Interviewer: The target is an OmpA/MotB domain containing protein from Thermodesulfobacteriota: MKQALEDSKAASIEREGNLITILLKGDFMFDTNSFIVKPGLYNEIDRISRVLVEYPQTNIIVEGHTDSVGSETYNISLSEKRAIAVQNILTQKNVSPSRISINGLGESQPRATNSTPEGRQQNRRVEVKVSPVGSDPI

The starting antibody Fv, numbered sequentially along each chain, is: VH: EVQLVQSGAEVKKPGASVKVSCKASGYTFTDFYIHWVRQAPGQGLEWMGRILPQFNWINYAQKFQGRVTMTRDTSISTAYMELSRLRSDDTAVYYCAREDLDYWGQGTLVTVSS VL: QSVLTQPPSVSEAPRQRVTISCSGSSSNIGSRGVHWYQQLPGKAPKLLIYYNDKRPAGVSDRFSGSKSGTSASLAISGLQSEDEADYYCAAFDISLQEWVFGGGTKLTVL

Co-folded model of the target and the binder:
């Protein structure tokens, strides 16, 4: 997992115990107000998929996140559809659907301030959270 | 004005299938999920699944997996729910609703009796 | 057995206030919040409250919602005879990947 993504500018990996979080940067993945994955990130998602197929004893949560621009209802809908779009690529690349859960969190869990363009850019993301089967997520 | 107009009541025998339609107007049909929810007489609401018409993205509730099929025709802004191998406990009012359950159709009574 | 738990019935006198509870879990109310529906006899459900405490246009401010952790509450003030209905809570459950409803609460105005 970690080796496949170490050189990516569109993705990063965080580790906390047995939880691995793959951060996919939204501006590389989607145009404004879109949930269609751009071709430029298809290779990163393909690499992630190959690793996930090799480690089938894991649960996967795909979380969509937005900045604070727009209504809360719209942002939850957009973030859910973005997470589903990523899920669909993973399943197309043979990751079992039974391992994947989706959550569209909209703007509710920022990583950075929404007061600056740079902070909003960090908030526009999809997180792929990977944990061993039988672990208790927090 | 958002409207969801459903097909009329149906009477079916056990083992048959039913296909209920839901015609949408007043918004961009392809951009929003259509959910299906049923309610047996005197009982509560039960979610059956949803479809996003633009890409044919579908989720079925586990209880109905293998018996339910959700489809749509984007040229006439209409969603469909088909339930197969009907049993008497499938007697219910079937509702369509827009994402996220904000506007509801009038309901379609499906009666399954011998 | 509903994933969300509501009392089967509540009653209160006209012009008074009543609350209806909805108990869930971290995978539903605790994650995505709660919506509330009014269902008059023979009618389709009508959205009253979305995302815990928001009212759509045209819903009276006599209806209000709140959430604390994994539990939610619908409050109806100034009770009127036309408020007699069934009330349902609903949430998306991220563990089941399904929308779930409470069993419904029948409100009687005495």
């Amino acid at each position: 997992m970690k080796q496949a993504l170490e050189d990516s500018k569109a993705a990063s990996i965080e580790r906390e115990g047995n939880l691995i979080t793959i951060l996919l940067k939204g501006d590389f993945m989607f145009d404004t107000n879109s949930f269609i994955v751009k071709p430029g990130l298809y290779n990163e998602i393909d690499r992630i998929s190959r690793v996930l197929v090799e480690y089938p004893q894991t649960n996967i949560i795909v979380e969509g996140h937005t900045d604070s621009v727009g209504s809360e209802t719209y942002n939850i809908s957009l973030s859910e559809k973005r997470a589903i779009a990523v899920q669909n690529i993973l399943t197309q690349k043979n990751v079992s659907p039974s391992r994947i859960s989706i959550n569209g969190l909209g703007e509710s869990q920022p990583r950075a301030t929404n007061s600056t363009p740079e902070g909003r850019q960090q908030n526009r993301r999809v997180e792929v959270k990977v944990s061993p089967v039988g672990s208790d997520p927090i | 004005e958002v409207q969801l107009v459903q097909s009329g009541a149906e009477v079916k025998k056990p083992g048959a299938s039913v296909k209920v339609s839901c015609k949408a107007s007043g918004y961009t049909f392809t951009d929003f999920y259509i959910h299906w929810v049923r309610q047996a007489p005197g009982q509560g609401l039960e979610w059956m699944g949803r479809i996003l018409p633009q890409f044919n993205w579908i989720n079925y509730a586990q209880k109905f997996q293998g018996r339910v099929t959700m489809t749509r025709d984007t040229s006439i802004s209409t969603a469909y729910m088909e339930l197969s191998r009907l049993r008497s406990d499938d007697t219910a009012v079937y509702y369509c609703a827009r994402e996220d359950l904000d506007y509801w159709g009038q309901g379609t009574l499906v009666t399954v009796s011998s | 057995q509903s994933v969300l738990t509501q009392p089967p019935s509540v009653s209160e006198a006209p012009r008074q206030r009543v609350t209806i509870s909805c108990s869930g879990s971290s995978s539903n109310i605790g994650s995505r919040g709660v919506h509330w529906y009014q269902q008059l006899p023979g009618k389709a459900p009508k959205l009253l409250i979305y995302y815990n405490d928001k009212r759509p246009a045209g819903v009276s401010d006599r209806f209000s919602g709140s959430k604390s952790g994994t539990s939610a509450s619908l409050a109806i003030s100034g009770l009127q005879s036309e408020d007699e209905a069934d009330y349902y809570c609903a949430a998306f459950d991220i563990s089941l990947q399904e929308w779930v409803f409470g069993g419904g609460t029948k409100l009687t105005v005495l």

Designer: All structures and binding changes here are computed, not measured in the lab.

Interviewer: What does VL Y50W do?

Designer: It is computed to be neutral, so the template stays. This framework tyrosine only grazes target Thr73. The larger tryptophan rests against it, but the added contact brings no evident gain.

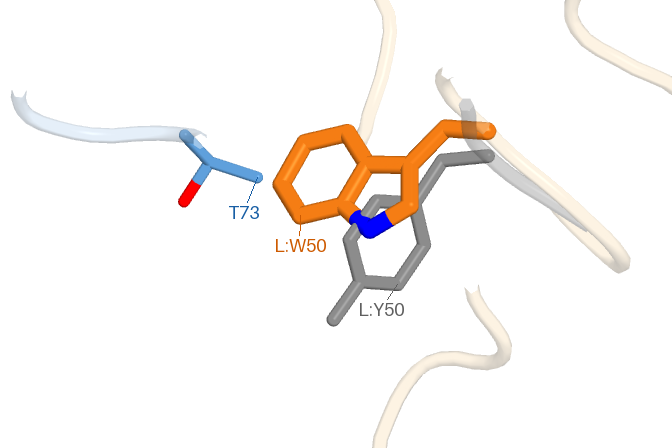
VL Y50W beside target Thr73, with the old side chain gray, the new one orange and target residues blue. The close-ups each come from a single predicted structure, whose polar contacts are dashed; some don't hold up in repeat predictions, and the text doesn't count them.

Interviewer: And VH R50G?

Designer: That is computed to be strongly unfavorable. In the template, this CDR-H2 arginine forms a salt bridge with target Glu80. Glycine has neither charge nor reach, and the complex can no longer be modelled reliably.

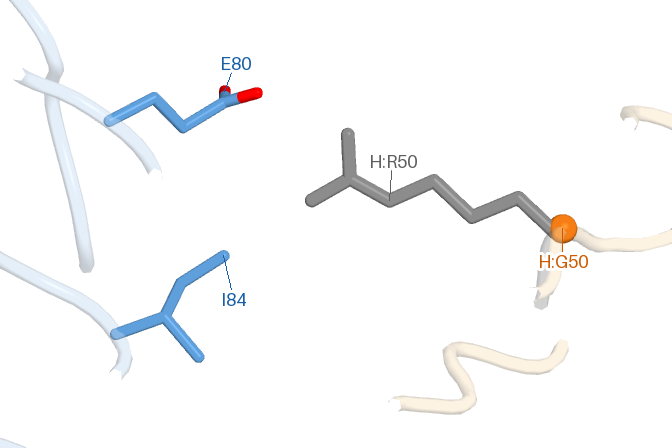
VH R50G, overlaid on the template's pose, with target Glu80 and Ile84.

Interviewer: How about VH Q54L?

Designer: The substitution is computed to be highly unfavorable, leaving no dependable binding mode. The CDR-H2 glutamine just brushes target Phe35. Leucine might seem a natural partner for that ring, and the contacts don't explain the loss.

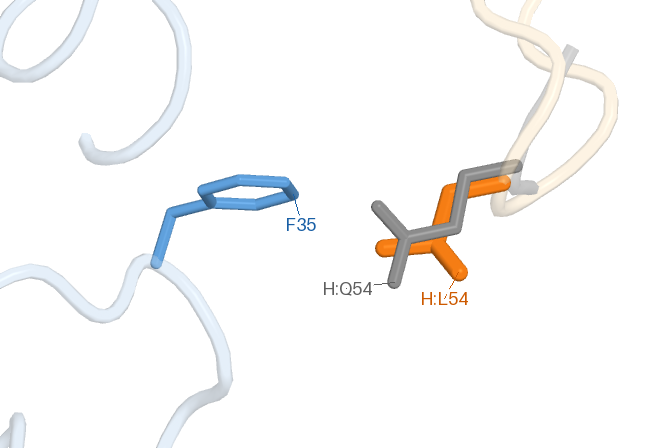
VH Q54L near target Phe35.

Interviewer: What about VH D31N + VL Y51F?

Designer: Together they are computed to be very unfavorable, and the docking becomes uncertain. VH Asp31, in CDR-H1, hydrogen-bonds through its backbone to target Lys81, while VL Tyr51, in CDR-L2, lies against target Thr73 and Ile76. The variant removes a charge and a hydroxyl, and either could matter.

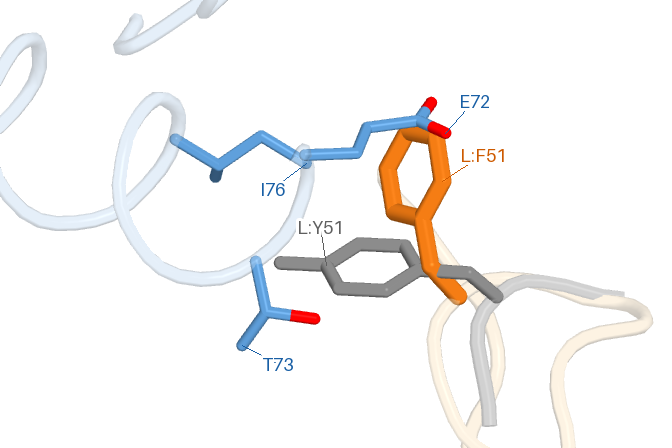
VL Y51F with target Glu72, Thr73 and Ile76.

Interviewer: How does VL F92R fare?

Designer: It is computed to be unfavorable. The CDR-L3 phenylalanine has only glancing contact with target Glu80 and Ile102, whereas arginine makes a salt bridge to Glu80. However, VL Ser31 loses its hydrogen bond to target Asn103, VL Arg32 its packing there, and VL Gln97 its packing on Ile102. Those losses along the target strand may outweigh the new bridge.

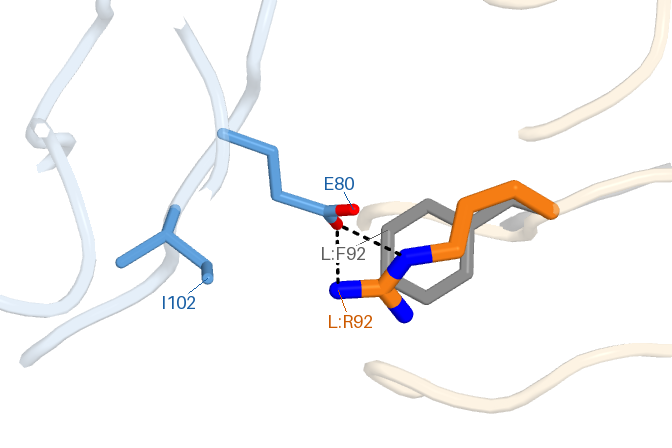
VL F92R with target Glu80 and Ile102.

Interviewer: And VL K54I + I94K?

Designer: This pair is computed to be unfavorable. In CDR-L2, VL Lys54 gives up its salt bridge with target Glu72. In CDR-L3, lysine hardly meets target Asn103, where isoleucine packed, and the hydrogen bonds from VL Ser31 and Arg32 to Asn103 disappear. This variant cannot apportion the cost.

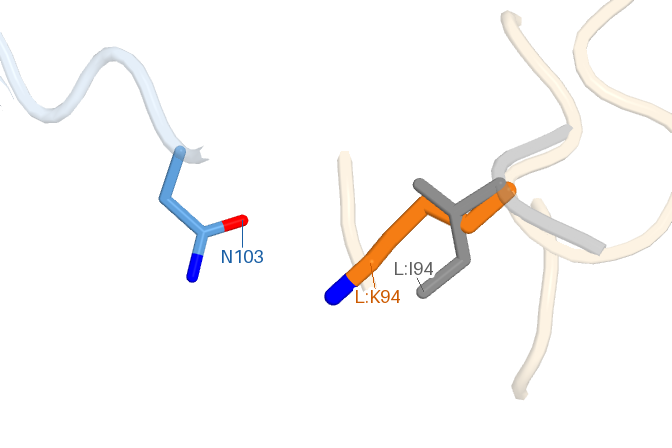
VL I94K near target Asn103, with the template overlaid on the new pose.

Interviewer: What does VL K54I do alone?

Designer: By itself it is computed to be unfavorable too. Isoleucine only skims target Glu72 and Thr73, and the VL Ser31 hydrogen bond again goes. Losing the charge pair with Glu72 is a plausible cause.

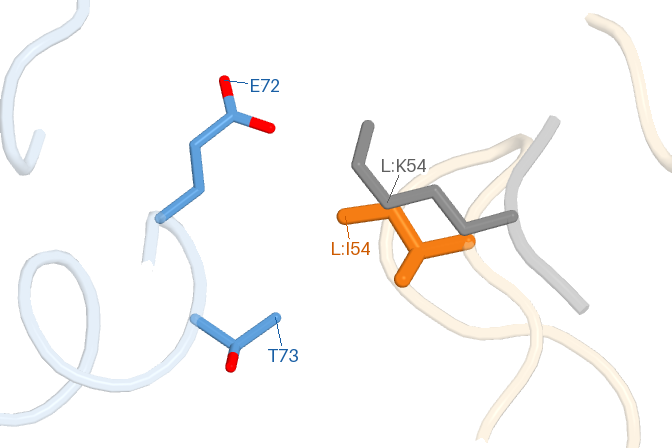
VL K54I with target Glu72 and Thr73.

Interviewer: How about VH Q54K?

Designer: Its effect is computed to be negligible, and the template is unchanged. Lysine, like glutamine, makes only faint contact with target Phe35. Both have polar tips, which leucine lacks, so polarity may help at this position.

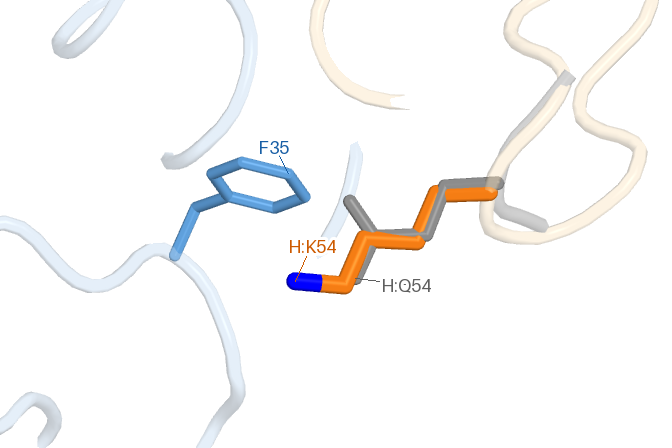
VH Q54K near target Phe35.

Interviewer: And VH R50S?

Designer: Serine is computed to be strongly unfavorable, with no trustworthy complex. Its short, neutral side chain cannot replace the salt bridge to target Glu80. Taken with the glycine variant, this suggests the site needs a long, positive side chain.

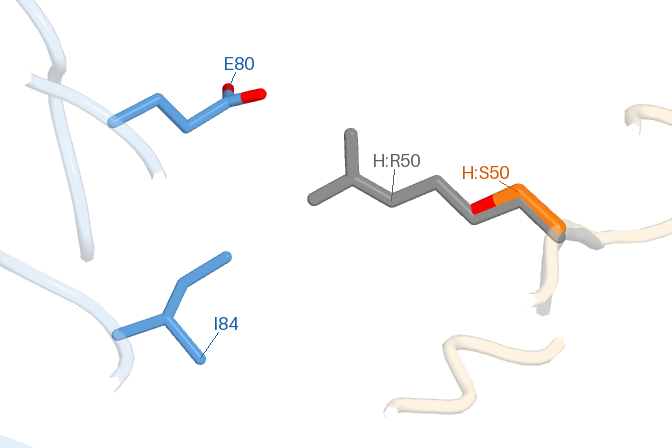
VH R50S, overlaid on the template's pose, with target Glu80 and Ile84.

Interviewer: What happens with VH D31A + F55R?

Designer: The combination is computed to be severely unfavorable, and its placement is unreliable. Alanine removes the acid near target Lys81. Arginine puts a charge where VH Phe55, in CDR-H2, covered hydrophobic target Phe35 and Ile36. Either could be responsible.

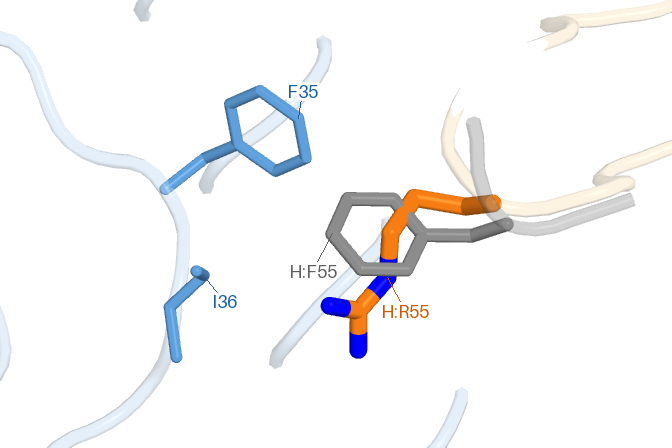
VH F55R with target Phe35 and Ile36.

Interviewer: And VH E99W + VL S31W?

Designer: Those substitutions are computed to be very unfavorable, giving no convincing arrangement. VH Glu99, in CDR-H3, hydrogen-bonds to target Ser77 and forms a salt bridge with Lys81. VL Ser31, in CDR-L1, hydrogen-bonds to target Asn103. Bulky rings probably suit these polar sites poorly, though their separate effects are unknown.

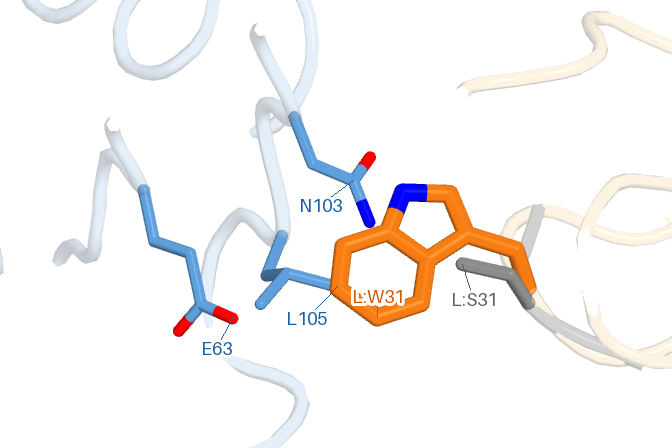
VL S31W, overlaid on the template's pose, with target Glu63, Asn103 and Leu105.

Interviewer: What about VH Q54Y + VL I94T?

Designer: This variant is computed to be favorable and becomes the template. Tyrosine settles against target Phe35 and Ile36, while threonine gives up the contact with target Asn103. The binder also shifts. VH Asp31 now meets Phe35, VH Tyr33 hydrogen-bonds to target Glu80, and VH Phe55 trades Ile36 for target Ile84, while VH Trp57 leaves Phe35 and Lys81. A ring with a polar tip may suit the edge of this hydrophobic patch, but neither substitution can be credited alone.

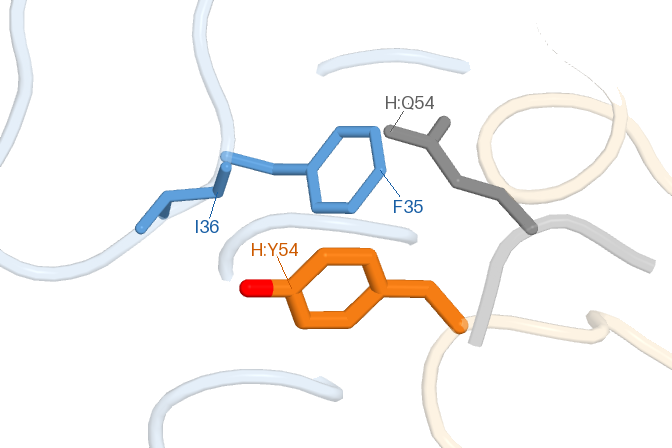
VH Q54Y with target Phe35 and Ile36.

Interviewer: How does VH D31I fare?

Designer: On the new template, it is computed to be strongly unfavorable, and no reliable complex emerges. Aspartate sat against target Phe35, with its backbone bonded to Lys81. Isoleucine could in principle keep both contacts, so they don't explain the result. Aspartate's charge or its influence on loop shape may matter, which would also fit the asparagine and alanine variants.

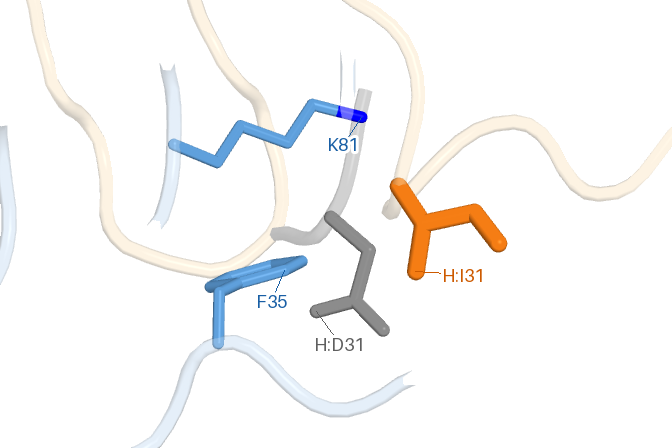
VH D31I with target Phe35 and Lys81.

Interviewer: And VH F32D?

Designer: It is computed to be favorable, so it joins the template. The CDR-H1 phenylalanine scarcely reached target Lys81, whereas aspartate forms a salt bridge with it. VH Leu52 also gains packing on target Ile84. An acid seems to complement that lysine better than a loosely placed ring.

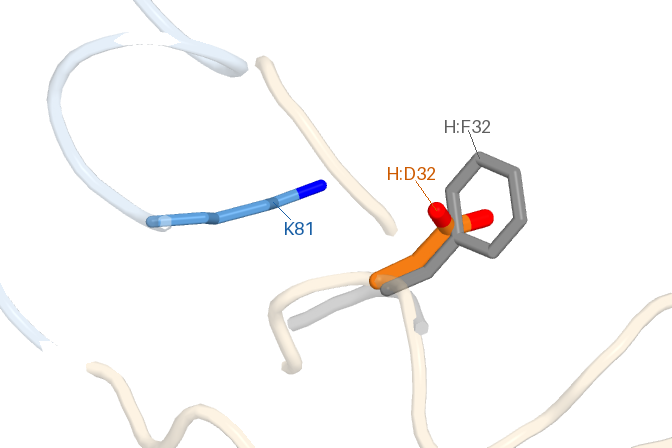
VH F32D beside target Lys81.

Interviewer: What about VH F55G + VL Y51K?

Designer: The pair is computed to be unfavorable and is dropped. VH Phe55 covered target Phe35, Ile84, Ala85 and Asn88, and glycine retains only a trace of contact with Asn88. The VL lysine replaces packing on target Glu72 and Thr73 with a salt bridge to Glu72. Lost hydrophobic burial may outweigh that bridge, though the effects aren't separated.

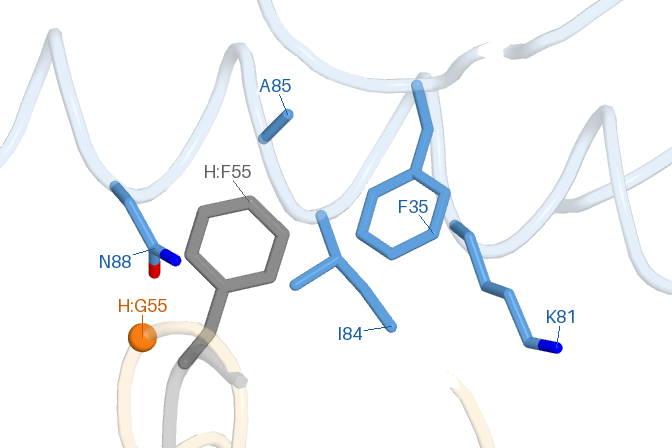
VH F55G with target Phe35, Lys81, Ile84, Ala85 and Asn88.

Interviewer: And VH D100G?

Designer: That one is computed to be highly unfavorable, leaving the binding mode in doubt. The aspartate only brushes target Thr73, so direct contacts offer little explanation. Glycine may make the short CDR-H3 too flexible to position neighboring VH Glu99.

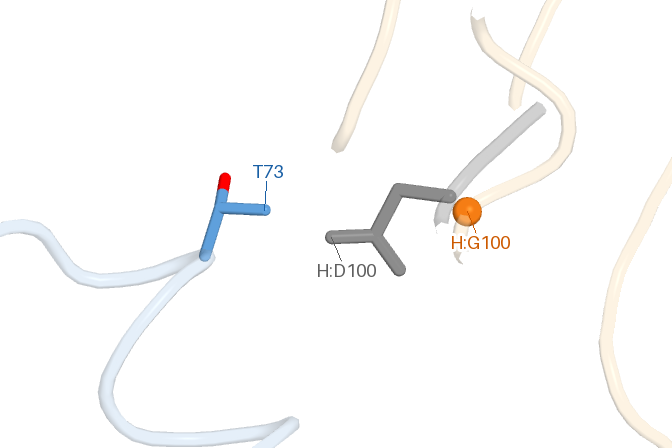
VH D100G near target Thr73.

Interviewer: What does VL Y51F do alone?

Designer: It is computed to be favorable and enters the template. Phenylalanine keeps the packing on target Glu72 and loses that on Thr73, which doesn't explain the gain. The result casts suspicion on VH D31N in the earlier pair, although the template has changed since.

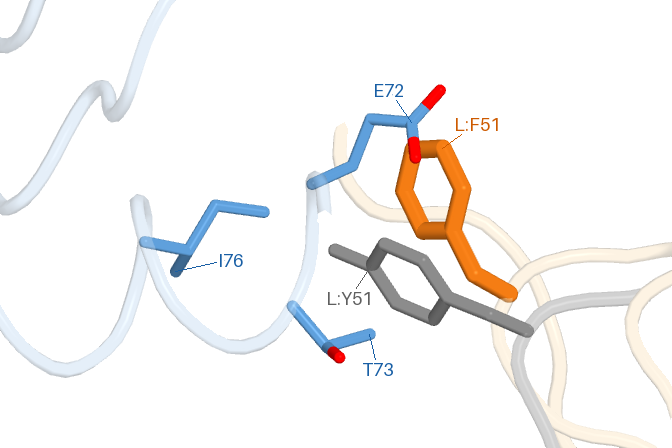
VL Y51F with target Glu72, Thr73 and Ile76.

Interviewer: Which design is best overall?

Designer: The one carrying VH F32D + Q54Y and VL Y51F + I94T. It is computed to be far more favorable than the start, with a confidently modelled interface.

Its sequence is: VH: EVQLVQSGAEVKKPGASVKVSCKASGYTFTDDYIHWVRQAPGQGLEWMGRILPYFNWINYAQKFQGRVTMTRDTSISTAYMELSRLRSDDTAVYYCAREDLDYWGQGTLVTVSS VL: QSVLTQPPSVSEAPRQRVTISCSGSSSNIGSRGVHWYQQLPGKAPKLLIYFNDKRPAGVSDRFSGSKSGTSASLAISGLQSEDEADYYCAAFDTSLQEWVFGGGTKLTVL

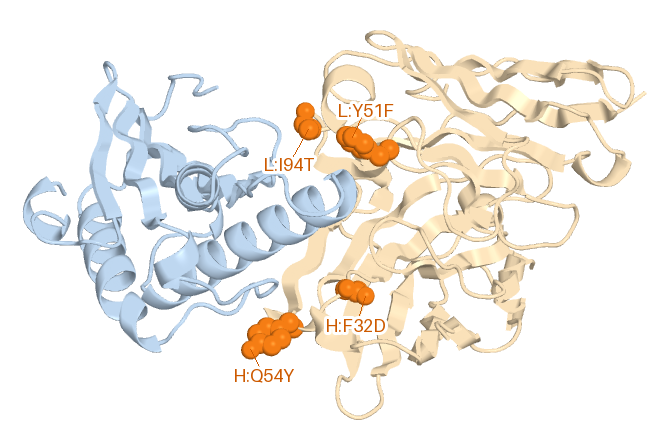
The final complex, with the target pale blue, the binder pale orange and side chains that differ from the start as orange spheres.

Interviewer: What does this target want from a binder?

Designer: The predictions favor matching the charges on its helix: VH Arg50 for target Glu80, and acids at VH 32 and 99 for target Lys81. They also favor aromatic and hydrophobic cover from VH Tyr33, Leu52, Tyr54, Phe55 and Trp57 across target Phe35, Ile36 and Ile84. VL Arg32 supplies hydrogen bonds to target Asn103 and the Gly104 backbone, and VL 51 suits phenylalanine beside target Glu72.

The predictions argue against shortening VH Arg50, putting leucine at VH 54 or isoleucine at VL 54, and replacing VH Asp31 or Asp100, however modest their contacts look. A new salt bridge appears worthwhile when the surrounding packing and hydrogen bonds survive.